An antibody Fv against a plant 14-3-3 protein

The binder covered a largely helical surface of a 14-3-3 domain-containing protein from flowering plants, where charged side chains surround an exposed tryptophan next to an aromatic-rich terminal loop.

Target sequence: MVEAMKNVAKLDVELTVEERNLLQVGYKNVIGSRRASWRILSSIEQKEEAKGNEAHVKRINEYRNKVEAELTGICNDIMAVLDGHLIPSATAGESSVFYYKMYVCFF

Starting Fv: VH: EVKLLESGGGLVKPGGSLKLSCTASGITSKYDPMSWVRQIPEKRLEWVASIYYNGLAFYPDSVAGRFTISRDNVRNILYLQMSSLRSEDTALYYCARGGRLEYWGQGTLVTVSS VL: DIVMTQAAFSNPVTLGTSASISCRSTKSLEDSDGMTSLYWYLQKPGQSPQLLIYQGFARASGVPNRFSSSGSGTDFTLRISRVEAEDVGVYYCAQRSIESATFGGGTKLEIK

Predicted structure:
Amino acid sequence: MVEAMKNVAKLDVELTVEERNLLQVGYKNVIGSRRASWRILSSIEQKEEAKGNEAHVKRINEYRNKVEAELTGICNDIMAVLDGHLIPSATAGESSVFYYKMYVCFF
Amino acid sequence: EVKLLESGGGLVKPGGSLKLSCTASGITSKYDPMSWVRQIPEKRLEWVASIYYNGLAFYPDSVAGRFTISRDNVRNILYLQMSSLRSEDTALYYCARGGRLEYWGQGTLVTVSS
Amino acid sequence: DIVMTQAAFSNPVTLGTSASISCRSTKSLEDSDGMTSLYWYLQKPGQSPQLLIYQGFARASGVPNRFSSSGSGTDFTLRISRVEAEDVGVYYCAQRSIESATFGGGTKLEIK
Repeated sequence: MVEAMKNVAKLDVELTVEERNLLQVGYKNVIGSRRASWRILSSIEQKEEAKGNEAHVKRINEYRNKVEAELTGICNDIMAVLDGHLIPSATAGESSVFYYKMYVCFF
Repeated sequence: EVKLLESGGGLVKPGGSLKLSCTASGITSKYDPMSWVRQIPEKRLEWVASIYYNGLAFYPDSVAGRFTISRDNVRNILYLQMSSLRSEDTALYYCARGGRLEYWGQGTLVTVSS
Repeated sequence: DIVMTQAAFSNPVTLGTSASISCRSTKSLEDSDGMTSLYWYLQKPGQSPQLLIYQGFARASGVPNRFSSSGSGTDFTLRISRVEAEDVGVYYCAQRSIESATFGGGTKLEIK
């Protein structure tokens, strides 16, 4: 979904309300799955650290850092599409406000 | 390594204006938000403004309408235009970068006094 | 508006023992995704703040594991095991959202 909507955005035409919502849903799903993984890994890291399992803590931290890198890459990719294609193609104030709120990717 | 350097602080009279700058180098993520945070020496930190890559900006009520944050994404310069300055705006102003406020400069001092 | 509350001073601690610093917010810092927008910073004497803990519990790069954060909702604690002389400074909790950031008043860690 996200990849298909990115390809539509690159045509540099203003998206419909439905197309914008599909893009938001797709982006939130991809981000949400990584955030869930991040929470689980962070919880396990804390639990293993309380037990003194140093080797486990190190390995879990490495996986969590990998998830963080994936989140950063996804956020940068979406921001590049918004900045390069969607915001420049928006003509309605409502479309512009929607993209600016979506543009802010925070984790 | 990210380095932030603030400038533009100085002495200004109440009701006056001042523009602060912050240059950023060594950045690894161009989409990071940037922020100003101020501190009266040995007092609490107070967030003053944040700006996102697309220009969306946010302020607390204490400075809203008096301060304007802006950024030059090509040169990696952050600005704070301060107007209608009051004595309570006297502080060390830090430039900070990242959504976690993970990078900080050394600060530039603003003194508002008659 | 979210208010972050800290005591101005910790109980003085002996080097090598544990310290705890409390932080309370006026609203829950947990979002609908279960992420916690709580942050801890240390400001050592004469220095700029440095990030210790992000997203409630995760240590920033280079922060020793003797620093840990716990809590939920509106009540959080930073724990420092085996306090060292370099840990002296002011500890700030903060909340961070897209639209705002709010720092606590800071808690000064004192050594006996």

All structures and binding effects here were predicted by computation, and none is an experimental finding. Numbering is sequential along each chain, not an antibody scheme. Binder residues are marked heavy or light, and unmarked residues are the target's. The starting Fv served as the current lead.

The first mutant combined heavy Y31→F and heavy R100→D. The CDR-H1 tyrosine had rested against N76, M79 and A80, while the CDR-H3 arginine had formed a salt bridge with E68 and touched F107. Predicted binding was greatly reduced. No reliable pose emerged, plausibly because aspartate would repel E68.

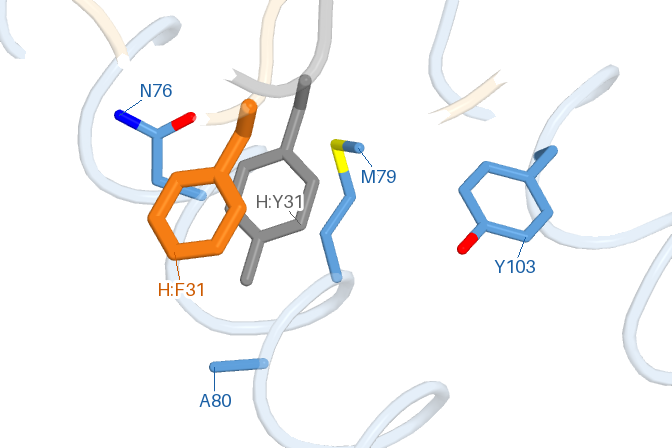
Heavy Y31→F near N76, M79 and A80, with the old side chain gray, the new one orange and target residues blue. These views use one predicted model apiece and draw its polar contacts as dashes; the text follows the consensus of the predictions, so the two can differ.

Light Y54→L replaced a framework tyrosine hydrogen-bonded to R64 and E68, and light I98→A shortened a CDR-L3 residue touching V104. The computed verdict was strongly destabilizing for binding. The complex could not be placed with confidence. Leucine cannot make those hydrogen bonds, although either mutation could have been responsible.

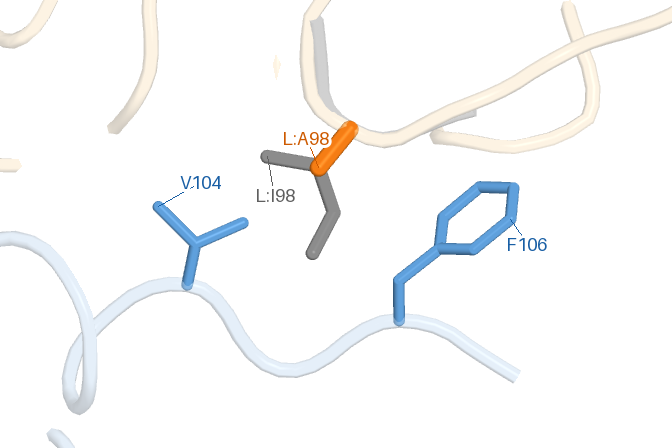
Light I98→A near V104 and F106, with the mutant laid onto the earlier pose.

Heavy Y53→N, at a CDR-H2 position lying against D83, was paired with heavy R100→D at the E68 salt bridge. Carrying both, the binder was expected to attach far less firmly. Again the pose was uncertain, casting suspicion on the shared aspartate.

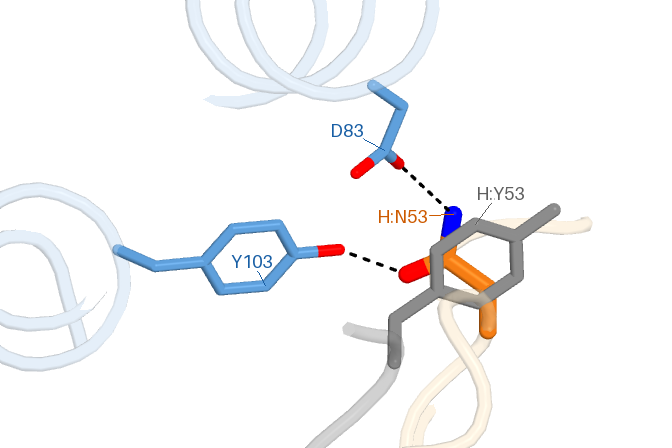
Heavy Y53→N near D83 and Y103.

Heavy Y53→R changed the same neighbor of D83, alongside light F57→I in CDR-L2, where phenylalanine had touched Q46. Compared with the current lead, this produced tighter predicted binding. Light I57 reached W38 and S42 as well as Q46, suggesting that a compact branched side chain suited this helix. Heavy R53 only grazed Y103, and light Y54 lost its bond to R64. Both mutations were carried forward in the new lead.

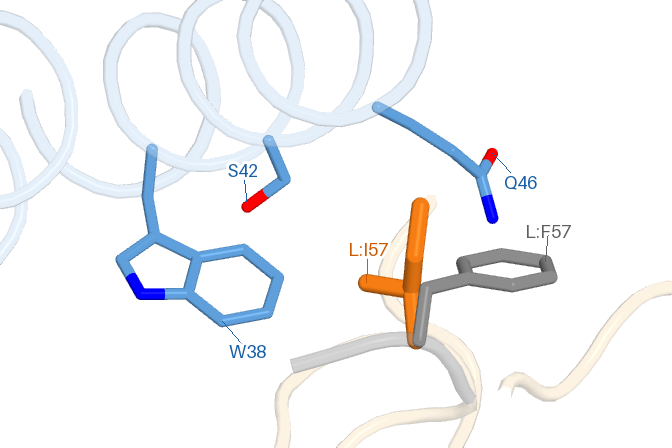
Light F57→I near W38, S42 and Q46.

Next came heavy G99→Y, at a CDR-H3 glycine that skimmed F107, and light M35→W, at a CDR-L1 methionine nestled among R35, W38, R39 and F106. Modelled binding was reduced. Heavy Y99 met F106, and light W35 gained L71 and a hydrogen bond to the R35 backbone, but gave up R39 and F106. Light Q55 lost its bond to the F107 backbone, so the added bulk may have displaced the terminal loop.

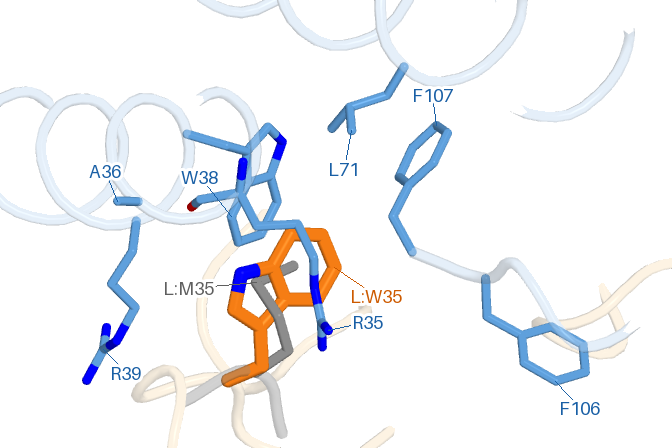
Light M35→W near R35, W38, R39, L71 and F106.

Heavy Y52→F removed the hydroxyl from a CDR-H2 ring touching Y103, C105 and F107, while light M35→F altered the methionine between W38 and F106. The pair was predicted to be destabilizing. Heavy F52 kept only Y103, and light F35 lost F106. Both mutations thinned contact with the loop, a likely cause.

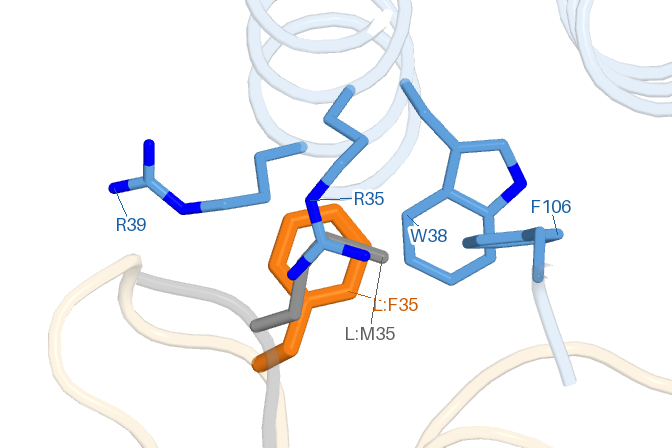
Light M35→F near R35, W38, R39 and F106.

Heavy Y31→K replaced the ring over N76, M79 and A80, and light I57→W enlarged the residue beside W38, S42 and Q46. This binder was expected to hold less firmly. It adopted a different pose, with heavy K31 just brushing D83 and light W57 among R35, W38, E68, L71 and T72. Tryptophan may not have fitted the isoleucine's site.

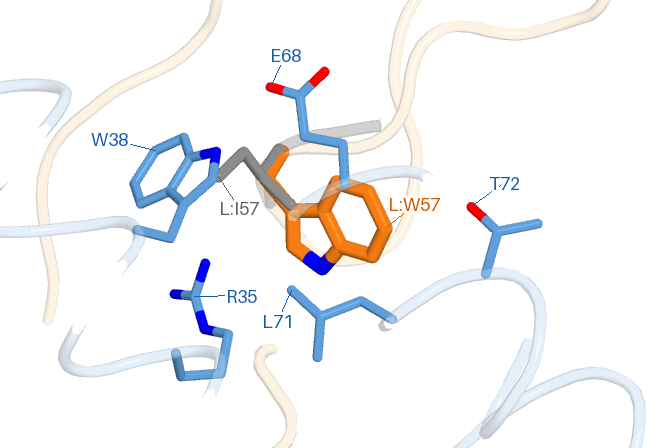
Light I57→W near R35, W38, E68, L71 and T72, with the old binder laid onto the new pose.

Heavy Y31→F returned to the N76, M79 and A80 patch, now with heavy L56→Y, at a CDR-H2 leucine touching Y100. Computed binding was roughly equivalent to the current lead's, and the lead was kept. Both new residues retained their partners. The heavy Y31 hydroxyl therefore seemed dispensable, pointing further to heavy R100→D as the first mutant's problem.

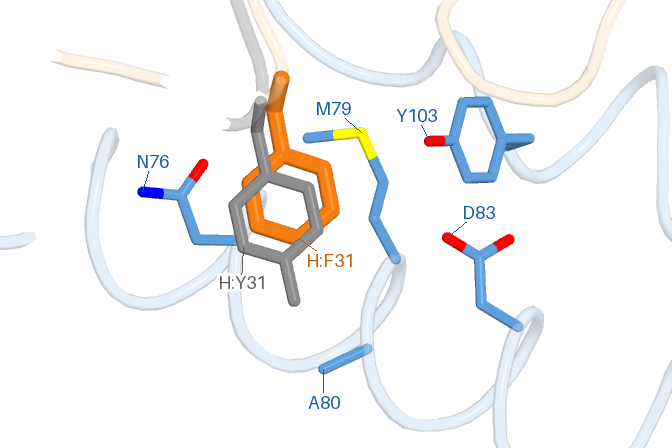
Heavy Y31→F near N76, M79 and A80.

Heavy Y31→R put a charge on that patch, and light A58→R lengthened a CDR-L2 alanine lying against W38. Predicted binding fell sharply. Heavy R31 kept only M79, while light R58 came close to R64, probably repelling it. Light D33 and light M35 lost their contacts with R39, and a new salt bridge from heavy R53 to D83 did not compensate.

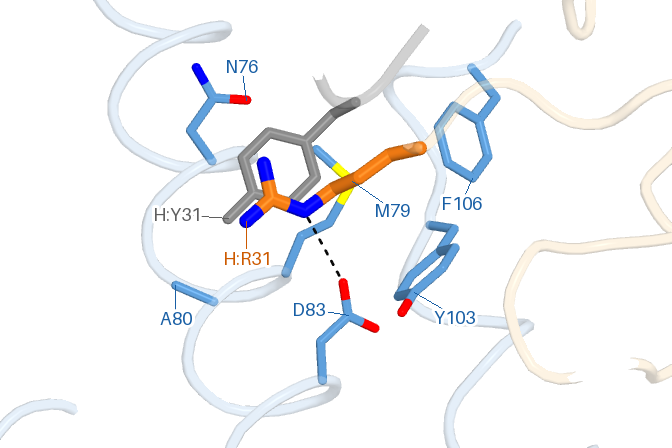
Heavy Y31→R near N76, M79, A80 and D83.

Heavy Y52→F, at the ring against Y103, C105 and F107, was then joined by light A58→K beside W38. The model judged this strongly destabilizing. Heavy F52 lost C105, and although light K58 still touched W38, light Y54 no longer lay against E68. As with arginine, a long positive side chain may have been a poor fit at light position 58.

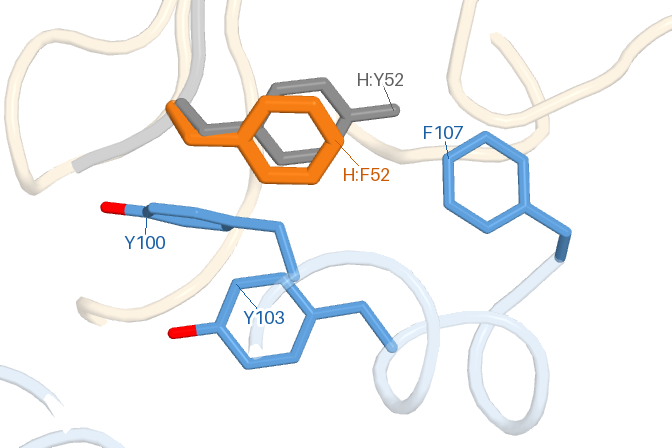
Heavy Y52→F near Y100, Y103 and F107, with the old binder laid onto the new pose.

Heavy Y31→L exchanged the ring on N76, M79 and A80 for an aliphatic group, and heavy G99→H added a side chain near F107. With these, the binder was predicted to attach much less firmly. Heavy L31 shifted to M79, D83 and Y103, and heavy H99 met V104. Both heavy Y52 and light Q55 lost interactions with F107, again suggesting a disturbed loop.

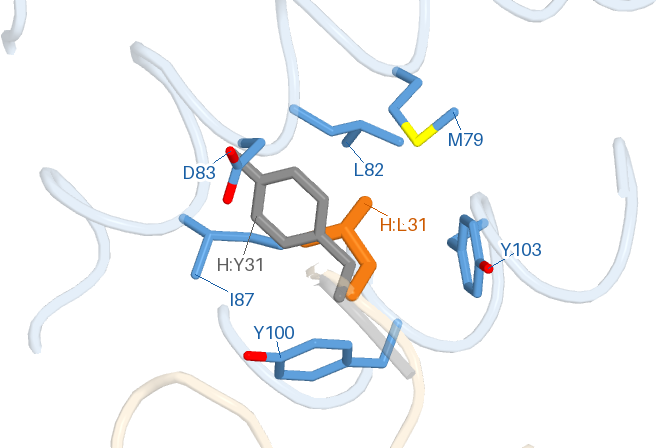
Heavy Y31→L near M79, D83 and Y103, with the old binder laid onto the new pose.

Light M35→V shortened the residue spanning R35, W38, R39 and F106, while light Y39→W replaced a CDR-L1 tyrosine hydrogen-bonded to the F107 backbone. Relative to the current lead, modelled binding was looser. Light V35 reached only R35 and W38, and light W39 made only glancing contact with F107. Valine presumably lacked the reach, and tryptophan the well-placed hydroxyl.

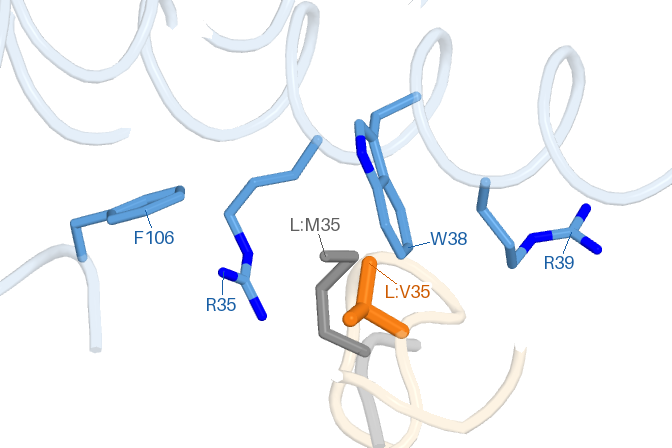
Light M35→V near R35, W38, R39 and F106.

Heavy Y31→A removed the ring covering N76, M79 and A80, and heavy G99→V filled space beside F107. Computed binding was reduced. Heavy A31 scarcely reached N76 and M79, while heavy V99 met C105 and F106, and heavy Y52 lost F107. The new loop contacts apparently did not make up for those losses.

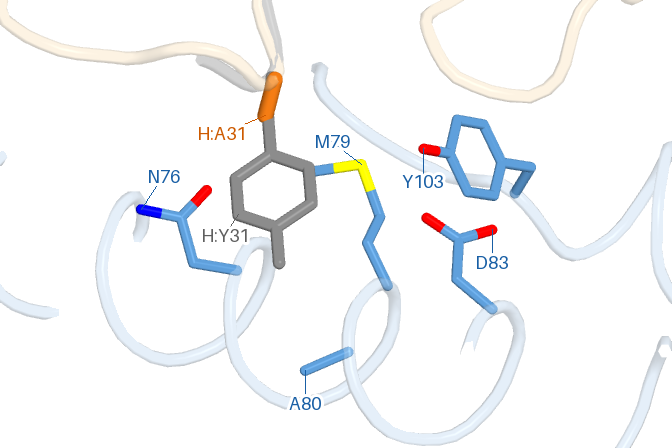
Heavy Y31→A near N76, M79 and A80.

Light M35→W, at the methionine bridging helix and loop, was combined with light I57→L beside W38, S42 and Q46. The predicted effect was destabilizing. Light W35 again traded R39 and F106 for L71 and a backbone hydrogen bond, and light L57 kept only S42. Since leucine matches isoleucine in size, the position of the branch may have mattered.

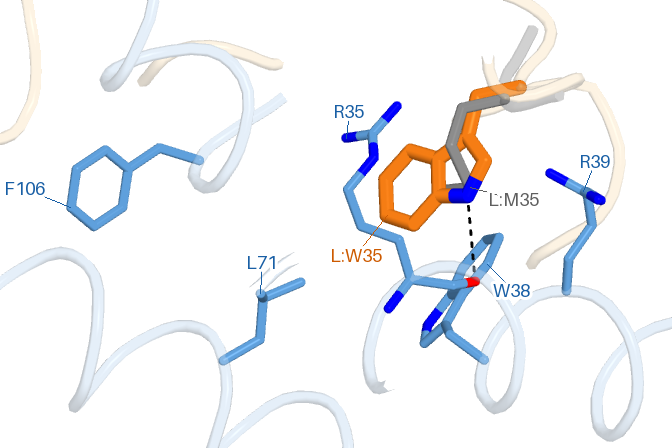
Light M35→W near R35, W38, R39, L71 and F106.

Light R59→K changed the CDR-L2 partner in a salt bridge with E49, and light I98→L altered a residue by then only skimming Y103 and F107. Carrying these, the binder was expected to attach more firmly. Light K59 kept the salt bridge, light L98 remained peripheral, and heavy N54 gained hydrogen bonds to D83 and Y103. The mutated residues' own contacts did not explain the gain. This mutant became the lead.

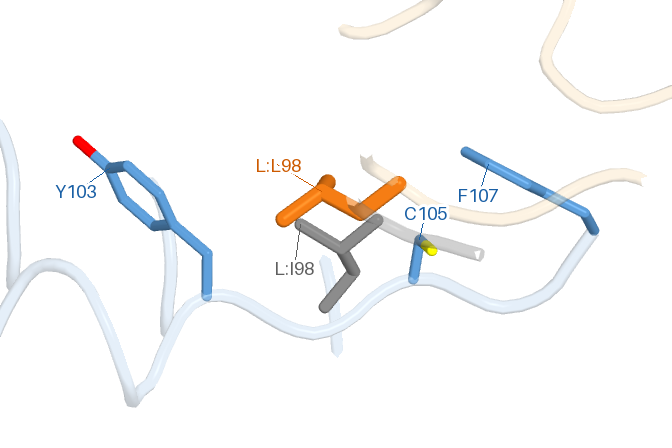
Light I98→L near Y103, C105 and F107.

That design was the best overall, carrying heavy Y53→R and light F57→I, R59→K and I98→L. It was predicted to bind better than the starting Fv, with moderate confidence in its interface.

Final Fv: VH: EVKLLESGGGLVKPGGSLKLSCTASGITSKYDPMSWVRQIPEKRLEWVASIYRNGLAFYPDSVAGRFTISRDNVRNILYLQMSSLRSEDTALYYCARGGRLEYWGQGTLVTVSS VL: DIVMTQAAFSNPVTLGTSASISCRSTKSLEDSDGMTSLYWYLQKPGQSPQLLIYQGIAKASGVPNRFSSSGSGTDFTLRISRVEAEDVGVYYCAQRSLESATFGGGTKLEIK

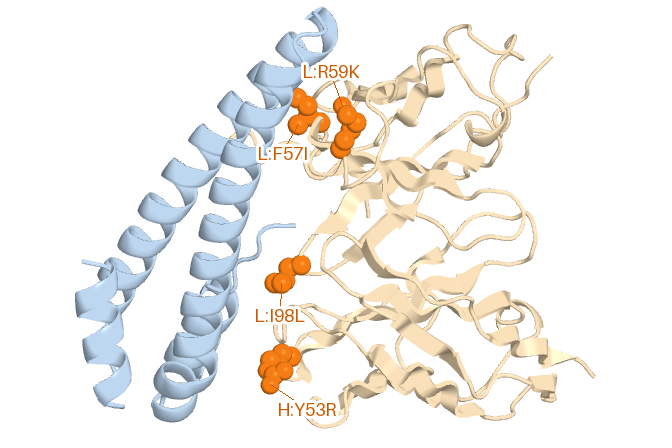
The final complex, with the target pale blue, the binder pale orange and side chains that differ from the start as orange spheres.

Because mutations came in pairs, preferences at single positions remain inferences. Around W38, the predictions favor a flexible methionine at light 35 that also reaches F106, isoleucine at light 57 and a small residue at light 58. They favor complementary charges, with heavy R100 facing E68, light K59 facing E49, and light D31 and light D33 facing R35. They also favor hydrogen bonds from light Y54 to R64 and E68, from light Y39 and light Q55 to the F107 backbone, and from heavy N54 to D83 and Y103.

The patch around M79 appears to want an aromatic ring at heavy 31, and the terminal loop a tyrosine at heavy 52 and the room left by glycine at heavy 99. The predictions argue against an acid facing E68, a long positive side chain near R64, and added bulk that loosens the hold on F106 and F107.